# Side-chain swaps in a minibinder against a bacterial phosphoesterase

Target, a bacterial phosphoesterase or one domain of it: MKIGILSDTHGLLRPEVFPALEGVEHILHAGDVGDPDILLALEALAPVTAVHGNTDGWEIRSRLPEAASVELEGLRFTVVHGHLASHGTTPRRLSRIFPGSDVVVFGHTHQPLLVETEPDTETDPDTEGPGVGGGEVRPRWFVNPGSCGPHRFRLPVSLVRAEIRKRRFFPELIHLVHPTVTESR

Starting minibinder: QSPLQAYSFEEFMDRFLAELLRRASDDDDDDDDDDDDELRFLYDRMLILLAFGREFGDNIRVYEYVQ

Modelled complex:
Amino acid sequence: MKIGILSDTHGLLRPEVFPALEGVEHILHAGDVGDPDILLALEALAPVTAVHGNTDGWEIRSRLPEAASVELEGLRFTVVHGHLASHGTTPRRLSRIFPGSDVVVFGHTHQPLLVETEPDTETDPDTEGPGVGGGEVRPRWFVNPGSCGPHRFRLPVSLVRAEIRKRRFFPELIHLVHPTVTESR
Amino acid sequence: QSPLQAYSFEEFMDRFLAELLRRASDDDDDDDDDDDDELRFLYDRMLILLAFGREFGDNIRVYEYVQ
Repeated sequence: MKIGILSDTHGLLRPEVFPALEGVEHILHAGDVGDPDILLALEALAPVTAVHGNTDGWEIRSRLPEAASVELEGLRFTVVHGHLASHGTTPRRLSRIFPGSDVVVFGHTHQPLLVETEPDTETDPDTEGPGVGGGEVRPRWFVNPGSCGPHRFRLPVSLVRAEIRKRRFFPELIHLVHPTVTESR
Repeated sequence: QSPLQAYSFEEFMDRFLAELLRRASDDDDDDDDDDDDELRFLYDRMLILLAFGREFGDNIRVYEYVQ
């Protein structure tokens, strides 16, 4: 299963998003959408699981949850903007929004971050799948796709394309804007 | 496909701190309105990275794009 993960569009849906998400079967949006029409455009590509962020207005806040959970090919995803994390949100707290998450997707910082926890060990043989065998099993992945919206500071413009195979997650960070392109918005 | 580079937490933190120091050495008089927003992003990123270090130590791999 192929999926797209993006965040922090802030009212801009760049044309480069569409080829980057070609053939995906689900899209996750980690908030700060900015314009509800972005959700409509993304839904034309694939089903969208989205949350609101700290800059989203009443229309988006009334339509989207603060956090969402979805199961894709046997992996459980938590999607949350993470703006309430500025003083107190930790990997532990993010993991506990929905018990048994395999992948935690967040945004807010506009900085891409791909973290894989604890390498596979031979001493941990049997996994049922999310939320069964381990009680408080920590996620294997924490993913911030960065912002695919307006360019800010020295931050990249990016999203994540991922494949799910045999209940394993294989992310790829995609940069949408090349440094030699003189485009500012 | 672009190459992702895997870093230990310590290696990633060293890279992050080097970037902060480079930004500080380029800083002149900052009356730019974006300065407060950029400082907030850096602060939030540092808090998140410190939380990962506290929770996991060296039991994580941080993936970053090289070039």

All structures and binding effects here were computed rather than measured, so they may be mistaken.

## Helix 2 and the target loops beside it

The first candidate swapped R to Q at binder position 45, in helix 2, where the arginine had packed against and hydrogen-bonded to target Q111. Predicted binding was stronger. Q45 still lay against Q111 but hydrogen-bonded to target T109, and the backbone of binder F41 picked up a hydrogen bond to Q111. Binder R23 and D26 also engaged target R154. A shorter, neutral amide probably suited this polar loop better. This candidate became the parent sequence.

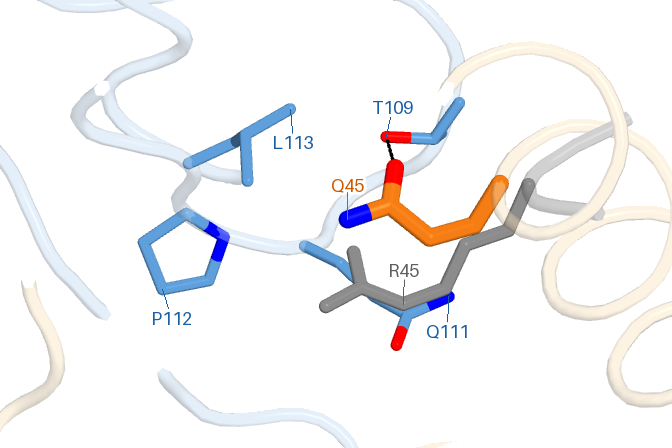
R to Q at position 45 near target T109 and Q111, with the old side chain gray, the new one orange and target residues blue. Dashes in these pictures mark polar contacts in a single prediction; the description keeps to bonds found in a majority of the models.

Earlier in helix 2, the next candidate combined D to W at position 34 with E to M at position 38. Both acids had rested on target F153, and E38 had formed a salt bridge with target R154. The predicted effect was neutral, and neither swap was kept. W34 only grazed R154, while M38 packed against target L155. Binder D37 and F41 shifted from F153 to target R152, suggesting that contacts were traded without net gain.

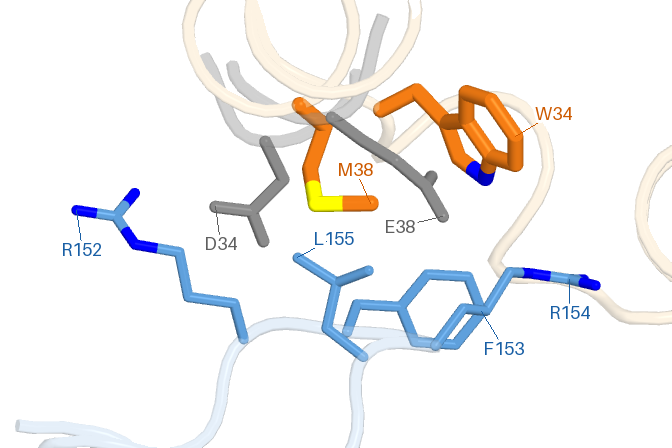
D to W at position 34 and E to M at position 38, beside target R152, F153, R154 and L155.

## Strand 2 and the far end of helix 2

L to M at position 47 came with Y to L at position 65. The helix 2 leucine had no lasting target contact, and the strand 2 tyrosine had leaned on target H175. The predicted effect was positive, and both swaps entered the parent sequence. M47 likewise stayed clear of the target, but L65 reached target L173 as well as H175. Leucine may have fitted that surface more snugly, although the two swaps were not separated.

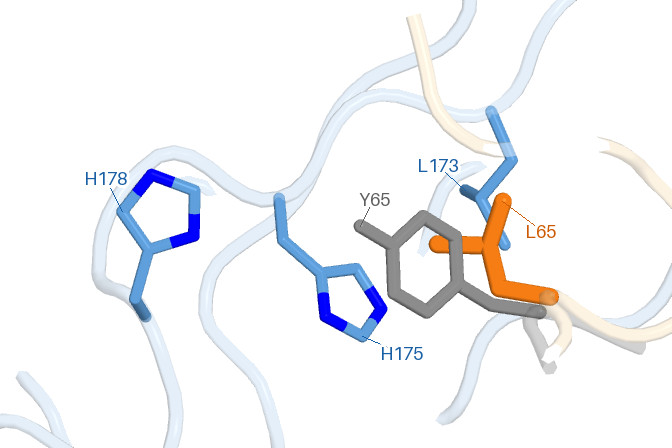
Y to L at position 65, beside target L173 and H175.

One candidate carried Q to L at position 1, F to L at position 56 and L to Y at position 65. Q1 had touched target E172, helix 2's F56 had packed against target P91, T117, R138 and F142, and L65 had covered L173 and H175. Predicted binding weakened, so the parent sequence stayed. L1 made no lasting contact, L56 lost R138, and Y65 held only L173. Binder F41 also slipped off target T109 and H110. Thinner packing was a plausible cause, but no single swap could be blamed.

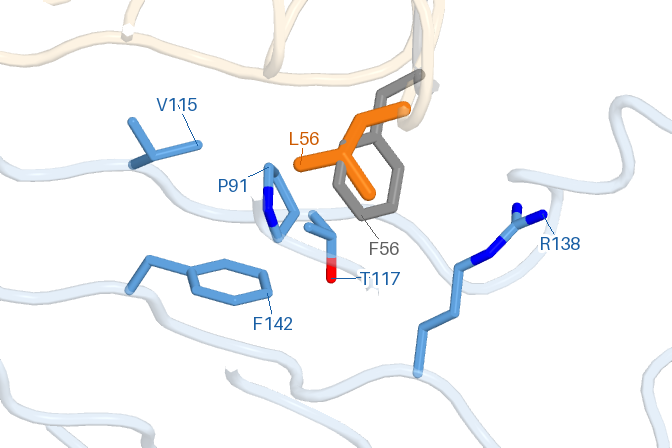
F to L at position 56, among target P91, T117, R138 and F142.

Next came F to Y at position 56, N to R at position 59 and V to I at position 62. F56 had occupied the site just described, N59 in the following loop had paired its backbone with target E118, and V62 in strand 2 had packed against target V115. Binding was predicted to be stronger, and all three were carried forward. Y56 retained P91, T117 and F142, while I62 only brushed target L113, L114 and V115. R59 kept the backbone bond and added a salt bridge to target D120, though it sat near the like charge of target R138. The contacts did not single out a source for the gain.

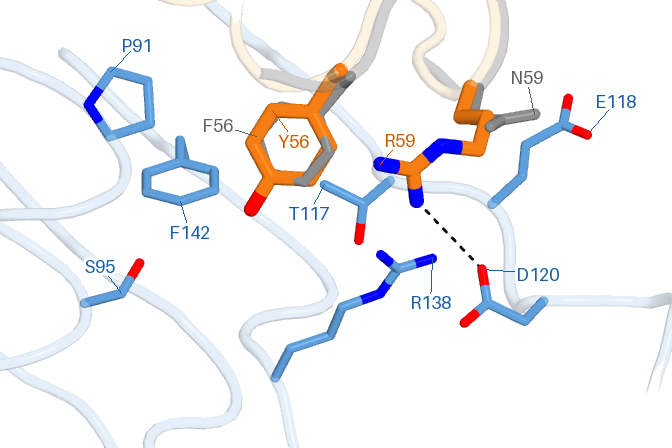
F to Y at position 56 and N to R at position 59, near target P91, T117, E118, D120, R138 and F142.

## The middle of helix 2

Three helix swaps were combined: L to M at position 42, D to E at position 44 and F to L at position 52. L42 had skimmed target Q111, D44 had skimmed target H108 and T109, and F52 had packed against target P91, L113, V115 and F142. Predicted binding held level, and the parent sequence was retained. M42 remained marginal, the longer E44 hydrogen-bonded to H108, and the smaller L52 kept only V115 and F142. Polar gains may have offset the lost packing.

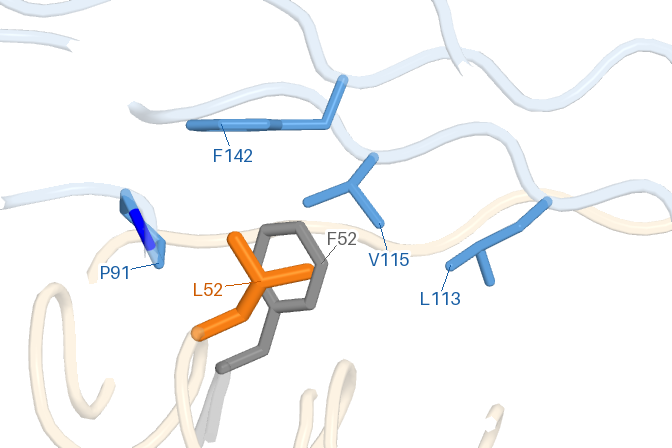
F to L at position 52, facing target P91, L113, V115 and F142.

## Around target R154

In the binder loop after helix 1, D to E at position 26 lengthened an acid that had formed a salt bridge with target R154. The predicted effect was negligible, and the swap was dropped. E26 scarcely reached R154, so the bridge apparently contributed little.

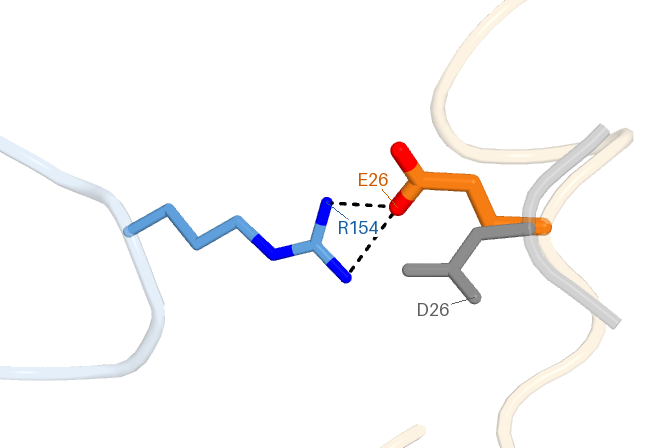
D to E at position 26, beside target R154.

R to N at position 22 replaced a helix 1 residue with no persistent target contact. Predicted binding stayed about the same, as did the parent sequence. N22 made only glancing contact with target R154, consistent with a peripheral position.

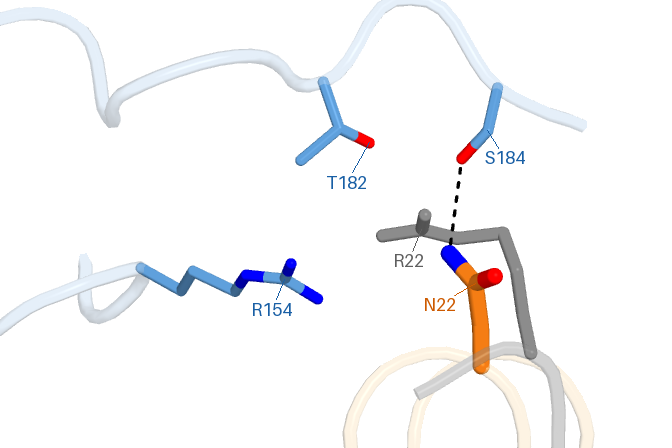
R to N at position 22, near target R154.

## The strands and the face of helix 2

L to P at position 65 altered the strand 2 residue lying on target L173 and H175. There was no clear change in predicted binding, and L65 was kept. Proline held L173 but not H175. It cannot donate a backbone hydrogen bond, which perhaps mattered little so near the end of the chain.

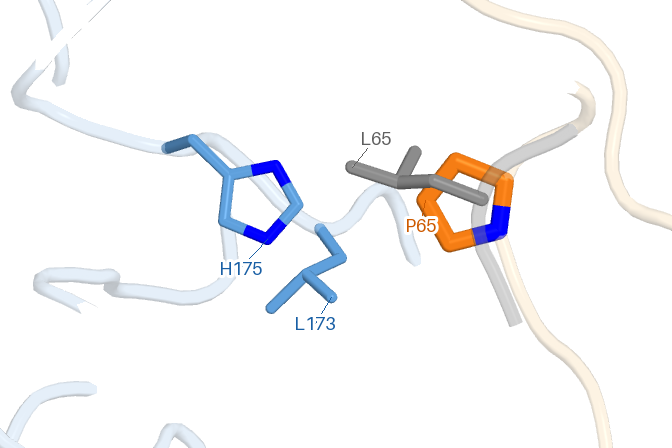
L to P at position 65, beside target L173 and H175.

Another candidate joined S to T at position 2, D to G at position 44 and I to H at position 48. S2 had been free of stable target contacts, while in helix 2, D44 had grazed target H108 and T109 and I48 had packed against target F106. The predicted effect was negative, and none was adopted. T2 and G44 made no lasting contacts, H48 touched target A85 and F106, and binder F41 lost its backbone bond to target Q111. Glycine may have loosened the helix, or polar histidine may have suited F106 poorly.

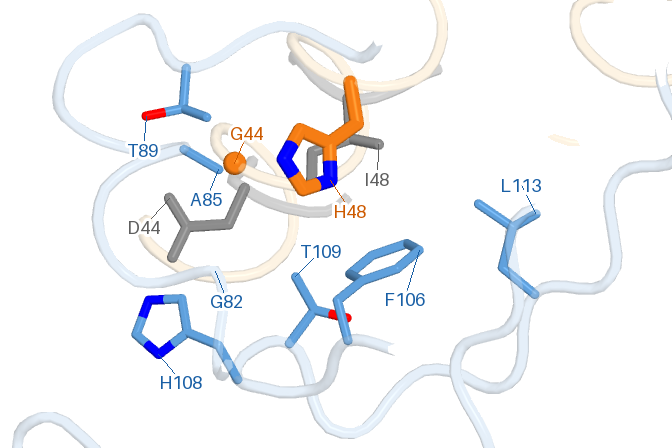
D to G at position 44 and I to H at position 48, near target A85, F106, H108 and T109.

L to Y at position 4 was paired with Q to N at position 45. L4, in strand 1, had rested on target L114, and Q45 had hydrogen-bonded to target T109 while packing against Q111. This pair gave weaker predicted binding and was discarded. Y4 left L114 for target E172 and the backbone of target L173. N45 still touched Q111, but both the T109 bond and binder F41's backbone bond disappeared. Asparagine was possibly too short, though the displaced position 4 could also have contributed.

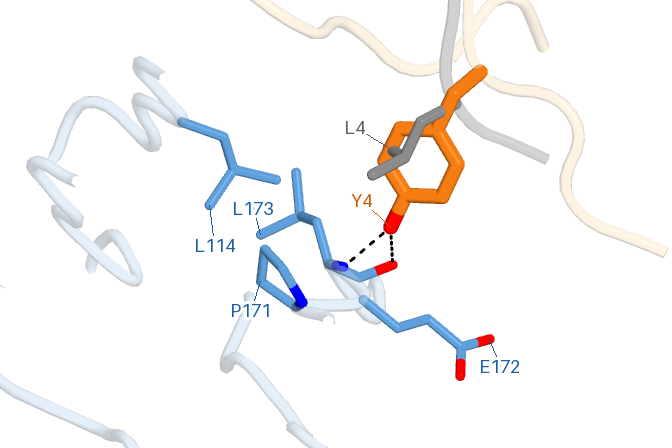
L to Y at position 4, near target L114, E172 and L173.

S to P at position 2 accompanied F to L at position 41. S2 had no regular target partner, whereas F41 had packed against target T109, H110, F153 and L155 and bonded through its backbone to Q111. Predicted binding was essentially unchanged, and the parent sequence stood. P2 stayed off the target. L41 gave up L155 and the backbone bond but added target H108, so a nonaromatic hydrophobe seemed adequate and the bond dispensable here.

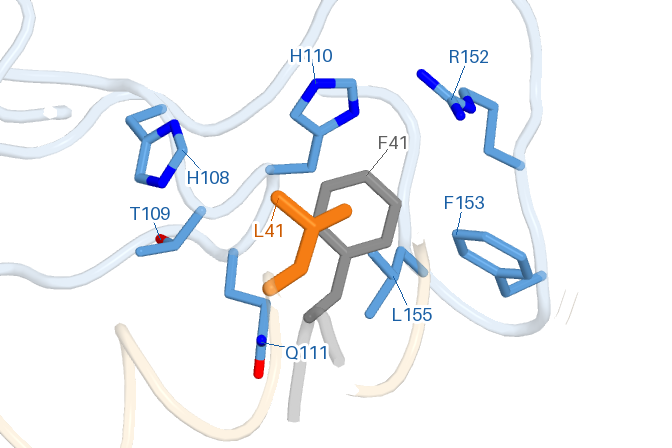
F to L at position 41, among target H108, T109, H110, F153 and L155.

The following candidate had L to M at position 49 and R to N at position 61. L49, in helix 2, had packed against target L113. R61, in strand 2, had paired its backbone with target E116 and formed salt bridges with E116 and E118. Predicted binding was much weaker, and both swaps were rejected. M49 still touched L113, while N61 kept only the backbone pairing. Binder F52 lost L113, and binder F41 lost its bond to target Q111. The helix may have been seated less well, or asparagine may have suited the strand poorly; neither swap was tested alone.

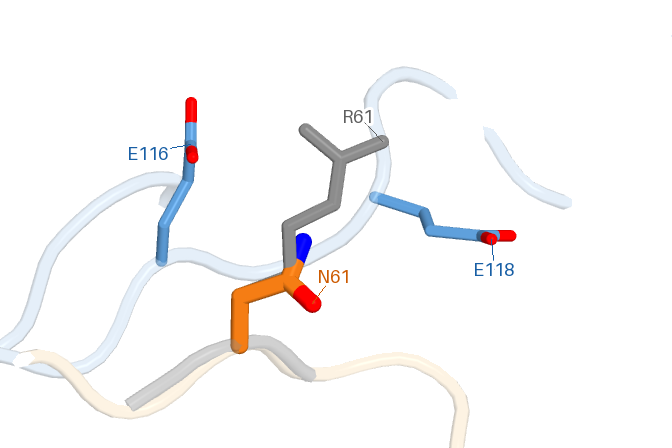
R to N at position 61, opposite target E116 and E118.

## Near target P91, R92 and R138

E to F at position 55 replaced a helix 2 glutamate that had packed against target P91 and R92 and hydrogen-bonded to the R92 backbone. The predicted effect was negative, so E55 remained. F55 touched only R92. A ring with no polar group could neither make that hydrogen bond nor complement the arginine's charge, which likely explained the loss.

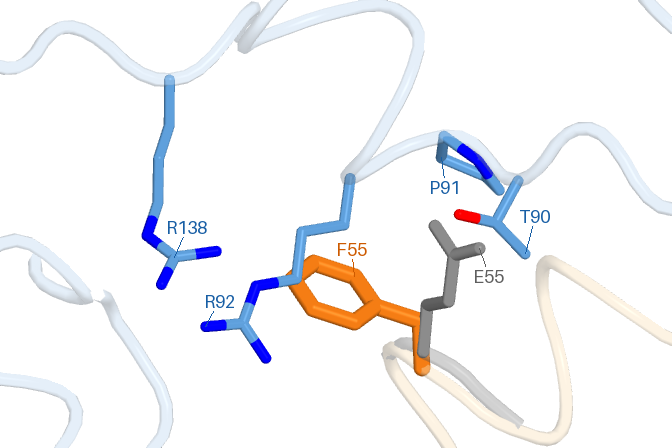
E to F at position 55, beside target P91 and R92.

R to E at position 59 reversed the charge of the loop residue that had bridged to target D120, sat near target R138 and paired its backbone with target E118. The change made little difference to predicted binding and was not kept. E59 preserved the backbone bond and bridged to R138 instead. With both charges nearby, this position apparently could accept either sign.

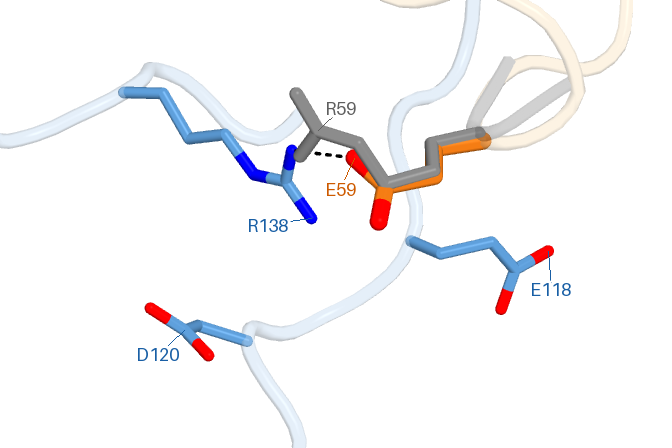
R to E at position 59, near target E118, D120 and R138.

Q to N at position 45 was then combined with E to L at position 55. Q45 had hydrogen-bonded to target T109, and E55 to the backbone of target R92. A large negative effect was predicted, leaving the parent sequence in place. N45 packed against target T109 and Q111, and L55 against target P91 and R92, but both hydrogen bonds were gone, along with binder F41's bond to Q111. Packing alone seemed a poor substitute, in line with the earlier candidates at these positions.

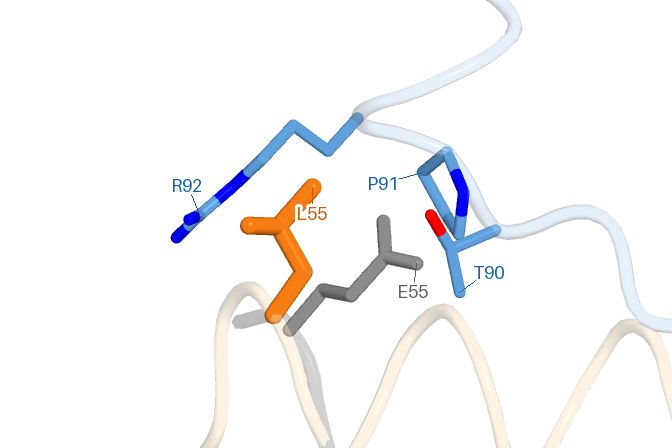
E to L at position 55, beside target T90, P91 and R92.

## Beside target Q111, E116 and E118

L to E at position 42 put a charge where helix 2 had only brushed target Q111. The predicted effect was neutral, and L42 stayed. E42 touched Q111 just as lightly, suggesting a tolerant position on the rim.

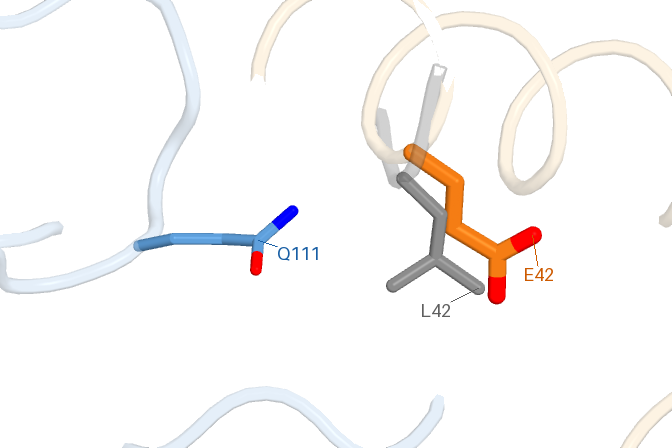
L to E at position 42, near target Q111.

R to W at position 61 replaced the strand 2 arginine that had bridged to target E116 and E118. Predicted binding was comparable, and the swap was not adopted. W61 kept the backbone pairing with E116 and hydrogen-bonded to E118. The salt bridges were evidently replaceable, so their loss alone probably did not explain the sharp drop in the N61 candidate.

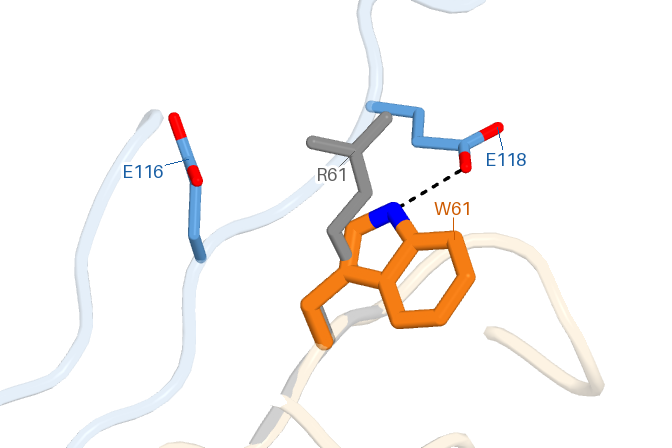
R to W at position 61, opposite target E116 and E118.

## What the target favors

The best design overall: QSPLQAYSFEEFMDRFLAELLRRASDDDDDDDDDDDDELRFLYDQMMILLAFGREYGDRIRIYELVQ

It carried R to Q at position 45, L to M at position 47, F to Y at position 56, N to R at position 59, V to I at position 62 and Y to L at position 65. Its predicted binding was much stronger than that of the starting design, with a confidently modelled interface.

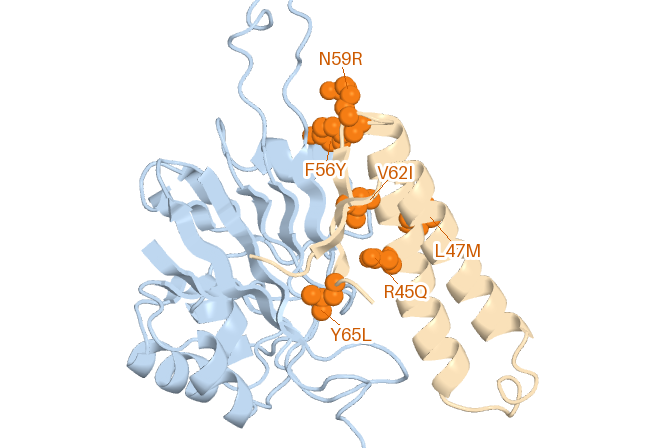
The whole final complex, with the target pale blue, the binder pale orange and side chains that differ from the start as orange spheres.

The predictions favored a hydrophobic helix face supported by well-placed hydrogen bonds. Binder F41 covered target T109, H110, F153 and L155, and binder I48 met target F106. Binder L49, F52 and Y56 spread over target P91, L113, V115, T117 and F142. Leucine was tolerated at 41 and 52 alongside other swaps. The clearest preferences, each tested alone, were glutamine over arginine at 45, facing target T109 and Q111, and glutamate over phenylalanine at 55, facing target R92.

Binder positions 59, 61 and 63 paired their backbones with target E118, E116 and L114. Either charge served at 59, arginine or tryptophan at 61, and leucine or proline at 65. Positions 22, 26 and 42 were indifferent to the swaps tried.

The predictions argued against hydrophobic residues at 55 and asparagine at 45. Glycine at 44, histidine at 48, tyrosine at 4, leucine at 1 or 56, a return to tyrosine at 65, and especially methionine at 49 with asparagine at 61 also deserved caution, though each was seen only in combination.